The target is an Hcy-binding domain-containing protein from Endopterygota.

Target sequence: MAPPGIGNSVEIRPEATASAETSSSNGVATFQKDIVILDGGFATQLGCHVQQPIDGDVLWSSRFLATNPEAVIDTHLDFLRAGADVIITNTYQADVNLFATHLNMTKEEGYNLIKKSVEMAKTAVERYLKEYPEARKPLIAGSVGPYGASLHDGSEYTGAYAKTTSAETMREWHGPRIKALVEGGVDLLAIETIPNAIEAEMLVQLIKEEYPNVKAWLAFSVAQDGKSIAYGEDFKTIARKCYDSNPEQLVAVGINCTAPRLIEPLLTGINDDRKDNPRPLIVYPNSGESYNVELGCDSRWFNRENCEPVDANIHKWLDLGVTWVGGCCRTYAMDVTRISDQVKLWKEKH

Starting minibinder sequence: GKTLEELIKEMEELIEVSREFYQKHKEEMNSEELIEALMKVKGLIRELYIMIINGNVNKEKFEKLVEELKEAVEELIEKFEEENS

In silico complex, binder last:
């Protein structure tokens, strides 16, 4: 249904509006029926560019949007050079109200800081494409982390706040940050590390109601039992329900921020009810084991022999139907390259 | 030496102290020093949970981080009392 004789830059629709919708829809579409490689641990890789202690502090990484934008850009660029098809903005815990309360910013200033995170990712993509003019244009995903991160008590890893926090409260918290990411022009939203069903369901409904043209993925944090999301609900049940309620906008459903060994039992059978039209699957688990904060970036190899590397299971996950794959906590750009190499090997055999 | 189970319980008790303190006083945590102390506590809580989530817990490192968490929570409370008493 493309208009005759007109390219994207000269369509009859307003160029900015048409380009944004067309670019977002076309950008994600250029990866259809492909294996999409995500980046790794932003805070982990950022430590290679700064001398400040970063590990374990996602809010601290967000502060670098205000104080060290070049380090943010360089971190994204490391992942792109390593083979990432998608870079995820440094906005996991970003919150307009949190910026106002703790960073002495107005809400408008905090809102604009989130939009600046997208600009930094766009700058990294522009620099990458100047270095590699023939590369496929990478996607920018706006990170939407769980409400519990704002509580500063670790409950984002357990989901326990679901007992005492209404969907409406969480929706109000998420609203301004999602708005800033969408207005900043992300290609899609990375709804990630969600530990409970009520928040996941609310977020899927929120984008359906308020951002119907925006694509997203939905990734859960999980319990250690190989069956449940972190709060204890059944992963397959909730993941299917969420995806099936909005298959037009959800590009994938899956798991992040967990041990690689848990992925196979969680995903096995998830598409048994959809053999002809399987739900696209996304995984980006943690890498490494004991991280020695005192050794910094050069110690990223320390103690890794005691854990299963993230790239060891790529073929297994691809065989299960995973089409979006990357790394999470404690993964470096080098780990993304290893994942990319395993995807290439898998493709050669299939 | 303490068992890993005892260390996790100690971690959980420290987190509860920190949670209650933050919820009670968050509107008065506006100085640069208090925010840095809070972020240190938050970062240590994250590192402890990531070790548990990944499943390959080095008990000696875990114990060291629990002691650091204790010190960070005490420092946060002390700095708050100095600024607001």
């Amino acid at each position: 249904m493309a208009p005759p004789g007109i390219g994207n830059s000269v369509e009859i629709r307003p160029e900015a509006t048409a380009s944004a919708e067309t670019s977002s829809s076309n950008g994600v579409a250029t990866f259809q029926k492909d294996i999409v490689i995500l980046d790794g641990g932003f805070a982990t890789q950022l430590g290679c560019h700064v001398q400040q202690p970063i590990d374990g502090d996602v809010l601290w990484s967000s502060r670098f949007l205000a104080t060290n934008p070049e380090a943010v850009i360089d971190t994204h660029l490391d992942f792109l050079r390593a083979g990432a098809d998608v870079i995820i903005t440094n906005t996991y815990q970003a919150d307009v109200n949190l910026f106002a309360t703790h960073l002495n910013m107005t809400k408008e200033e905090g809102y604009n800081l989130i939009k600046k995170s997208v600009e930094m990712a766009k700058t990294a993509v522009e620099r990458y494409l100047k270095e590699y003019p023939e590369a496929r244009k990478p996607l920018i995903a706006g990170s939407v982390g769980p409400y519990g991160a704002s509580l500063h008590d670790g409950s984002e890893y357990t989901g326990a706040y679901a007992k005492t926090t209404s969907a409406e409260t969480m929706r109000e918290w998420h609203g301004p940050r999602i708005k800033a990411l969408v207005e900043g022009g992300v290609d899609l939203l990375a709804i990630e590390t969600i530990p409970n069903a009520i928040e996941a369901e609310m977020l899927v409904q929120l984008i359906k109601e308020e951002y119907p043209n925006v694509k997203a993925w939905l990734a859960f944090s999980v319990a250690q039992d190989g069956k449940s999301i972190a709060y204890g609900e059944d992963f397959k049940t909730i993941a299917r329900k969420c995806y099936d309620s909005n298959p037009e906008q959800l590009v994938a459903v899956g798991i992040n921020c967990t041990a690689p060994r848990l992925i196979e039992p969680l995903l096995t059978g998830i598409n048994d009810d959809r053999k002809d039209n399987p739900r696209p699957l996304i995984v980006y688990p943690n890498s490494g084991e004991s991280y020695n904060v005192e050794l910094g970036c050069d110690s990223r190899w320390f103690n890794r022999e005691n854990c299963e590397p993230v790239d060891a299971n790529i073929h297994k996950w691809l065989d299960l139907g995973v089409t979006w794959v990357g790394g999470c906590c404690r993964t470096y750009a080098m780990d993304v390259t290893r994942i990319s190499d395993q995807v290439k090997l898998w493709k050669e055999k299939h | 030496g303490k068992t890993l189970e005892e260390l996790i319980k100690e971690m959980e008790e420290l987190i509860e102290v920190s949670r209650e303190f933050y919820q009670k006083h968050k509107e008065e945590m506006n100085s640069e020093e208090l925010i840095e102390a809070l972020m240190k506590v938050k970062g240590l809580i994250r590192e402890l949970y990531i070790m548990i989530i990944n499943g390959n817990v080095n008990k000696e490192k875990f114990e060291k981080l629990v002691e650091e968490l204790k010190e960070a929570v005490e420092e946060l409370i002390e700095k708050f009392e100095e600024e607001n008493s």

All structures and outcomes here are computed predictions, and none has been tested experimentally.

What does R46S + K61Y + E74K do to the starting binder?

Result: Predicted affinity is about the same, so the starting design stays. Ser46 on helix 2 still touches the target's Tyr157, but loses arginine's hydrogen bond to it and the contacts with Gly56 and Val58. On helix 3, Tyr61 rests against the target's Tyr291 and Asn292, while position 74 makes no lasting contact. Either Arg46 is dispensable or the other changes offset its loss.

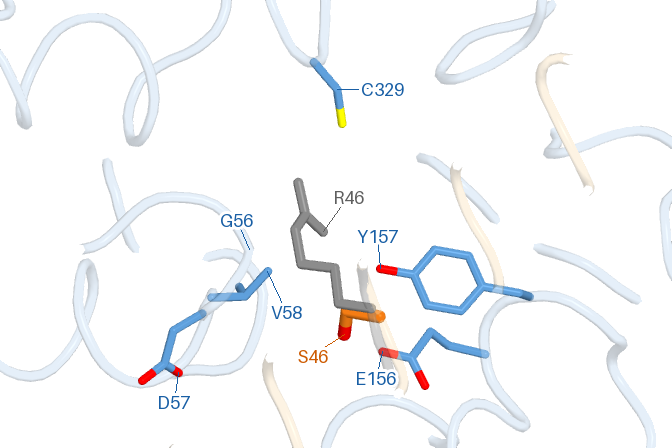
R46S, with the old side chain in gray, the new one in orange and target residues, including Gly56, Val58 and Tyr157, in blue. Here and below, any dashes link polar atoms that lie close in one sampled model; some don't hold up in repeat predictions, and the text doesn't count them.

How does I35F + I53L fare on helix 2?

Result: The modelled interface is no better or worse, and neither replacement is kept. Ile35 touches the target's His102, and the larger Phe35 also reaches Leu59, Leu98 and Leu103, a hydrophobic patch. Leu53 preserves the contact with target Tyr157 and the backbone hydrogen bond to Gln224. The binder's Asn54, however, lets go of target Asn286, which may cancel the extra packing.

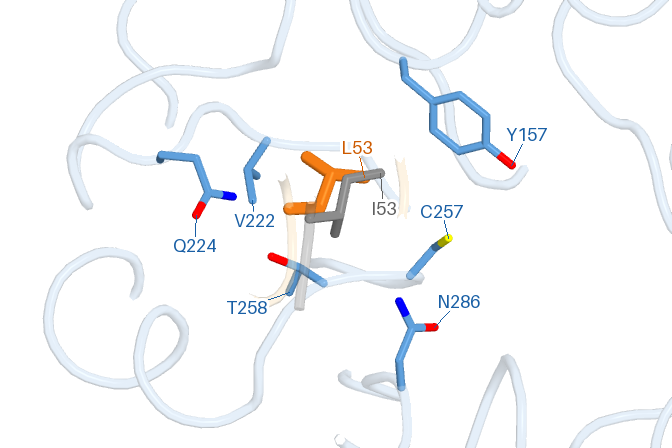
I53L beside the target's Tyr157, Gln224, Thr258 and Asn286.

What follows from V57I + K61Y?

Result: Predicted affinity hardly moves, and the starting design remains. Neither valine nor isoleucine at loop position 57 engages the target steadily, and Tyr61 only grazes the target's Tyr291 this time.

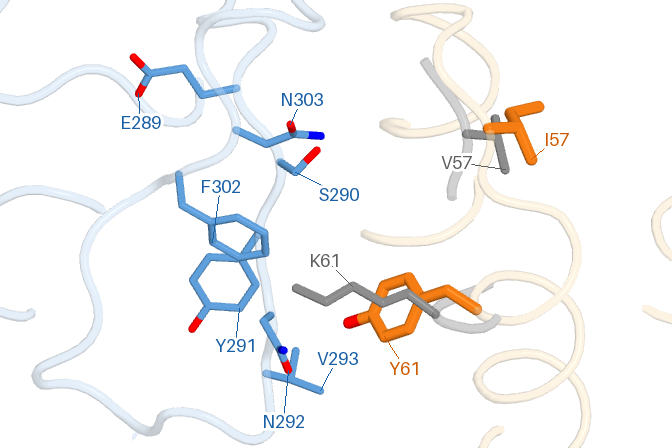
K61Y and V57I, with the target's Tyr291, Asn292 and Phe302.

What happens with N56Y, in the same binder loop?

Result: The modelled interface deteriorates sharply, and the replacement is dropped. Asn56 only skims the target's Ser290, Asn306 and Cys307, whereas Tyr56 presses against Ser290 and Trp301, and the binder shifts its position. New contacts form elsewhere, but the shift suggests that the original arrangement has no room for this ring.

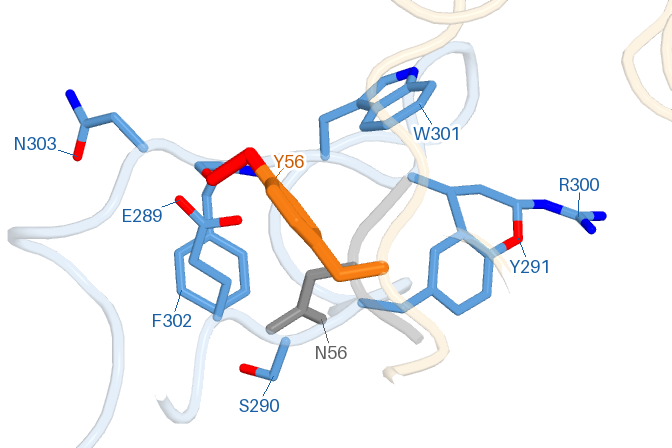
N56Y near the target's Ser290 and Trp301.

What is the effect of K42H + M51E + K61Y?

Result: Predicted affinity is higher, and this becomes the best design so far. His42 gives up lysine's hydrogen bonds to the target's Gln93 and Ala149 backbone, but lies against Ala149 and His152 and keeps a hydrogen bond to the latter. Met51 scarcely reaches target Arg330, whereas the negatively charged Glu51 forms a salt bridge with it, and the binder's Ile50 settles against the same arginine. Tyr61 touches target Tyr291. Because earlier rounds with K61Y show no gain, the other replacements are the likelier contributors, though neither is tested alone.

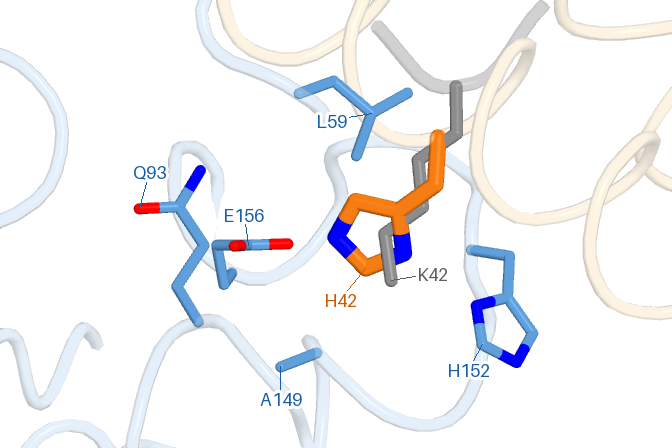
K42H among the target's Gln93, Ala149 and His152.

How does this design respond to Y49F?

Result: Expected affinity is essentially unchanged, so Tyr49 stays. Without the hydroxyl, the ring still lies against the target's Gly154 and Tyr157, though it no longer reaches Thr158. The hydroxyl therefore seems to add little.

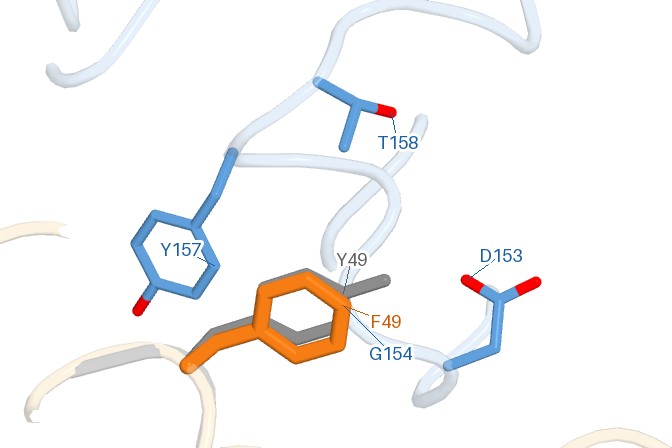
Y49F beside the target's Gly154, Tyr157 and Thr158.

What does S18F do on helix 1?

Result: The modelled interface improves, and Phe18 is carried forward. Serine has no stable contact here, while phenylalanine reaches the target's His152 and Asp153. As the only replacement in this round, it earns the credit, probably because its ring fills empty space beside that target loop.

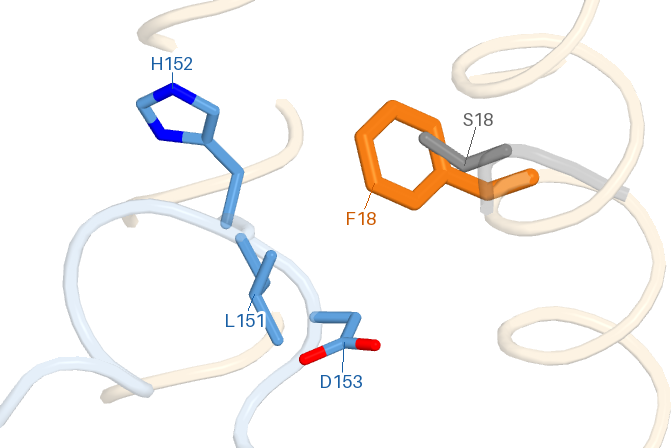
S18F next to the target's Leu151, His152 and Asp153.

What comes of the charge reversal E20K?

Result: Predicted affinity stays level, and Glu20 is retained. Neither side chain makes lasting contact with the target, which may be why the sign of the charge matters so little.

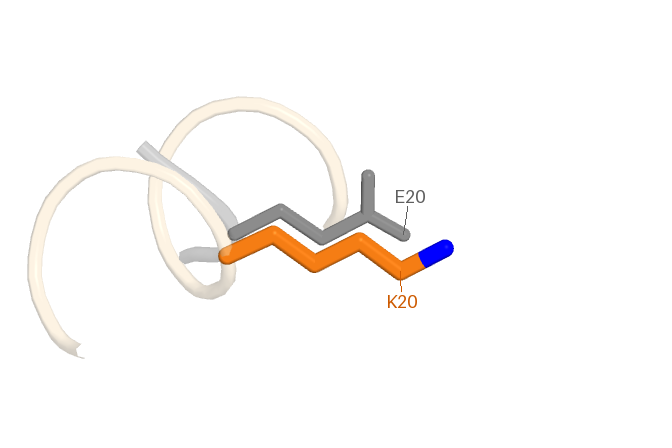
E20K, with no target residue close enough to be drawn.

How does I35Y + R46T change things?

Result: The pair is expected to enhance affinity, and both join the best design so far. Tyr35 extends isoleucine's contact with target His102 to Leu98 and Leu103. In the neighbouring binder loop, the backbones of Asn30 and Ser31 gain hydrogen bonds to the target's Asn104 and His102, respectively. Thr46 stays against target Tyr157 but loses arginine's contacts with Gly56 and Val58.

Better anchoring around His102 is a plausible reason, but the two replacements cannot be separated. Phe35 covers the same patch in an earlier combination without a gain, so a ring alone may not be enough.

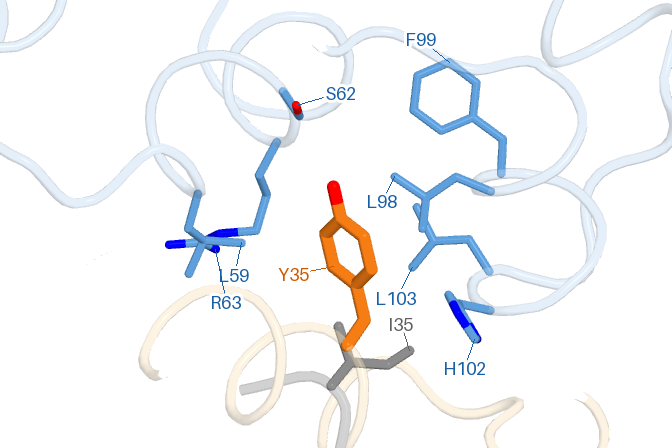
I35Y with the target's Leu98, His102 and Leu103.

What about L44I?

Result: The modelled interface holds steady, and Leu44 remains. Neither isomer engages the target consistently. The salt bridge from binder Glu36 to target Arg63 disappears without evident cost.

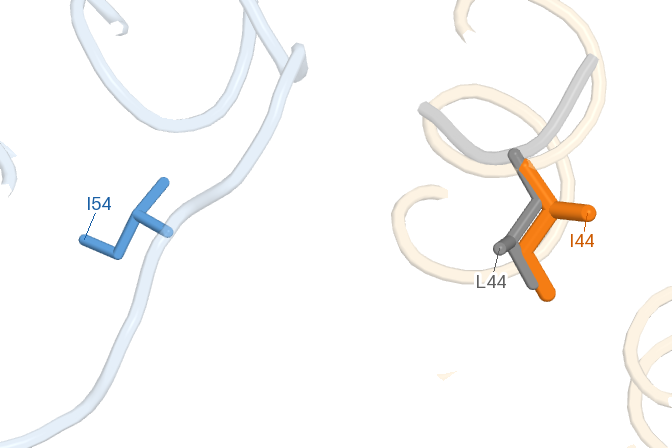
L44I near the target's Ile54.

Where does R19H + Q23M lead?

Result: Predicted affinity is much lower, and both replacements are discarded. His19 hydrogen bonds to the target's Asp153, but this shorter, mostly uncharged side chain does not reproduce arginine's salt bridge. Met23 sits more firmly against target Leu151 than glutamine does. Meanwhile, binder Tyr22 loses its packing against target His102, and the backbone bonds from binder Asn30 and Ser31 vanish. The missing charge pair is a reasonable suspect, although Q23M may share the blame.

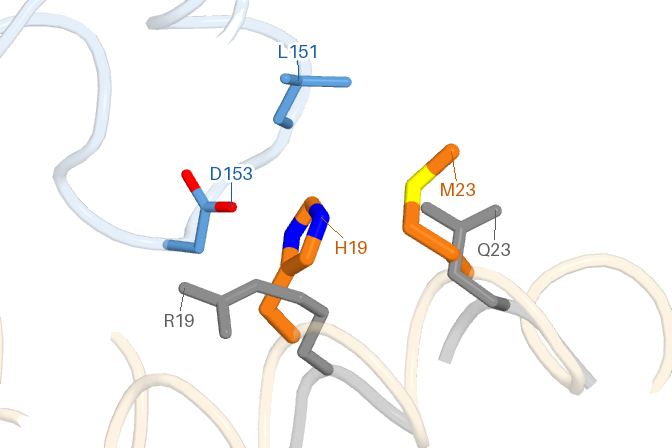
R19H and Q23M beside the target's Leu151 and Asp153.

What happens with M39D + I50F + N54G?

Result: This combination is expected to reduce affinity greatly and is not kept. Asp39 puts a negative charge near the target's Asp57, where methionine was neutral. Phe50 still meets target Tyr157 and Cys329 but loses Arg330. Gly54 lacks asparagine's hydrogen bonds to target Asn286 and the Ser287 backbone, and the binder's Asn30 and Ser31 again lose theirs. Repulsion, poorer packing and lost hydrogen bonds could each contribute.

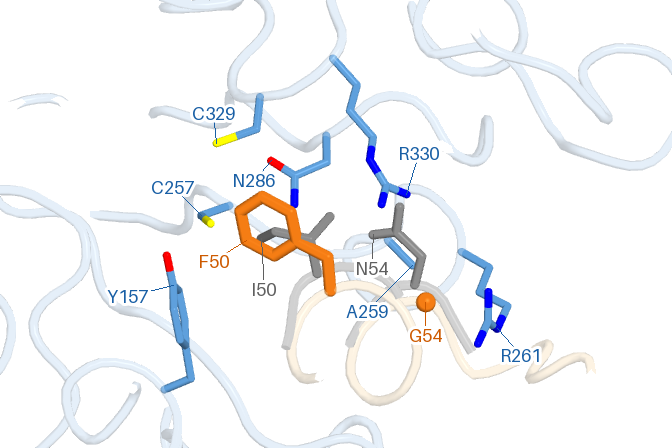
I50F and N54G among the target's Tyr157, Asn286, Cys329 and Arg330.

How does the binder take E36P + I45F + I53M?

Result: The modelled interface deteriorates markedly, so the best design so far stands. Pro36 removes the salt bridge to target Arg63. Phe45 touches target Asp153 as isoleucine does, and Met53 keeps the target's Tyr157 and Gln224 but loses Thr258. Since the same salt bridge is lost harmlessly with L44I, it is unlikely to be the whole explanation. Proline may disturb helix 2, or the new hydrophobic side chains may fit poorly, but the contacts do not settle it.

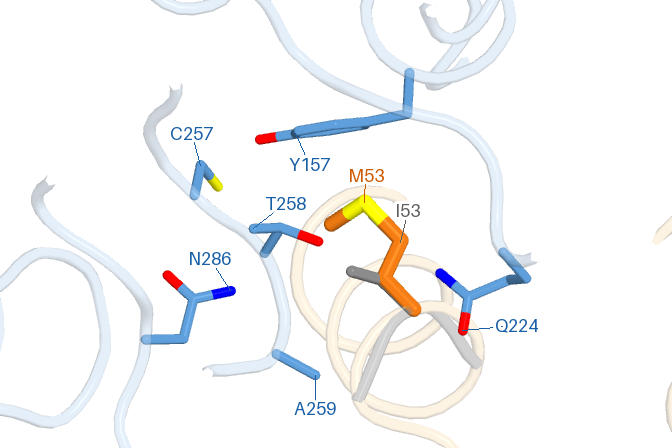
I53M with the target's Tyr157, Gln224 and Thr258.

What is the effect of G43D?

Result: Expected affinity is about the same, and Gly43 stays. Aspartate turns a glancing contact into packing against the target's Asp55 and Gly56, with a hydrogen bond to the Gly56 backbone. The cost of placing another acid near target Asp55 and Asp57 may offset these additions.

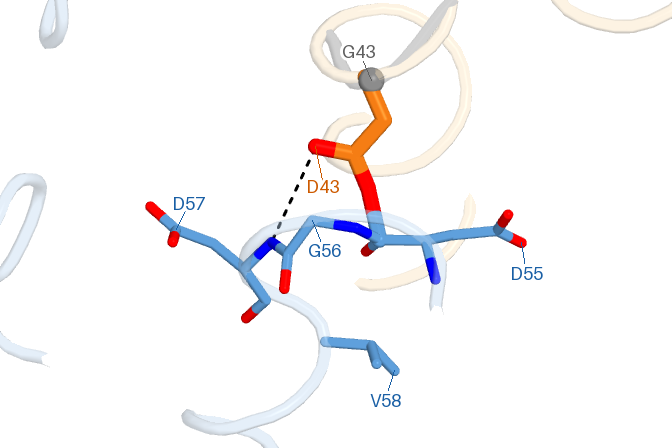
G43D beside the target's Asp55, Gly56 and Asp57.

What does F18L + Y49H do?

Result: Predicted affinity is far lower, and neither replacement is adopted. Leu18 only brushes the target's His152, where phenylalanine covers His152 and Asp153. His49 keeps tyrosine's contacts with target Gly154 and Tyr157, but the backbone bonds from binder Asn30 and Ser31 are lost. The earlier gain from S18F points toward position 18, though the smaller, more polar ring at 49 may also hurt.

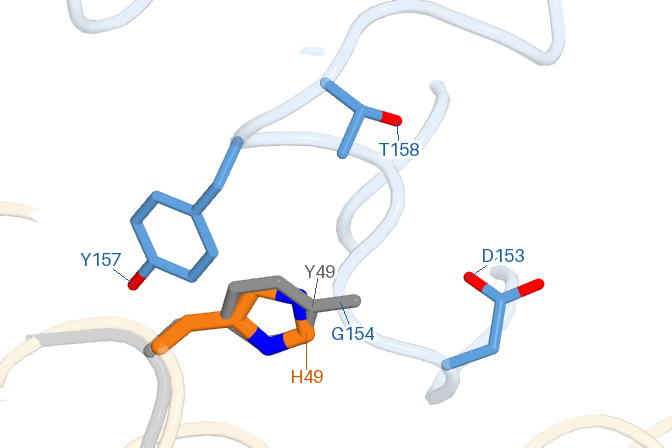
Y49H near the target's Gly154 and Tyr157.

The best design overall carries S18F + I35Y + K42H + R46T + M51E + K61Y. Its predicted affinity is far higher than that of the starting binder, and its interface is modelled with confidence.

Final sequence: GKTLEELIKEMEELIEVFREFYQKHKEEMNSEELYEALMKVHGLITELYIEIINGNVNKEYFEKLVEELKEAVEELIEKFEEENS

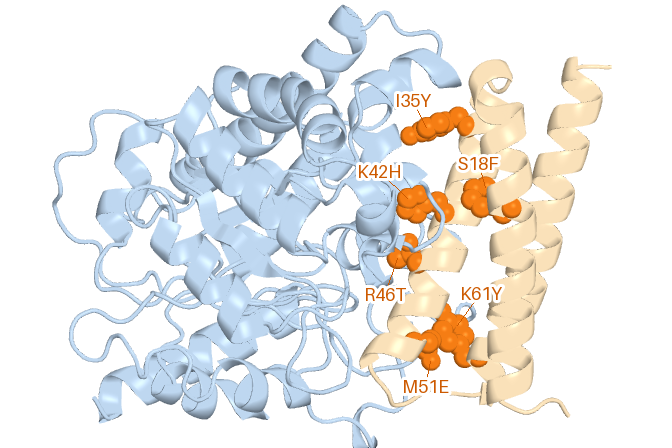
The whole final complex, with the target in pale blue, the binder in pale orange and side chains that differ from the start as orange spheres.

What does this target want from a binder?

On helix 1, the predictions favor a large aromatic residue at 18 against the target's His152 and Asp153, the only gain traced to a single replacement. Beside it, the positive Arg19 pairs with target Asp153, and Tyr22 hydrogen bonds to target His102. The backbone of binder residues 29 to 31 holds the target's His102 and Asn104, and some of these bonds are lost in most of the large setbacks.

Helix 2 carries most of the modelled interface. It places Tyr35 on the target's Leu98 and Leu103 patch, and the hydrogen-bonding His42 by target Gln93 and His152. Thr46, a tyrosine or phenylalanine at 49, and the branched Ile50 and Ile53 gather around target Tyr157. The acidic Glu47 and Glu51 meet target Arg330, while Asn54 hydrogen bonds to target Asn286 and Ser287.

The predictions disfavor tyrosine at binder position 56. With less certainty, because these changes come in groups, they also argue against shrinking Phe18, removing the charge at 19, and placing proline at 36, an acid at 39 or glycine at 54. The replacements tried at binder positions 20, 44, 57 and 74, which lack steady target contacts, bring no predicted benefit.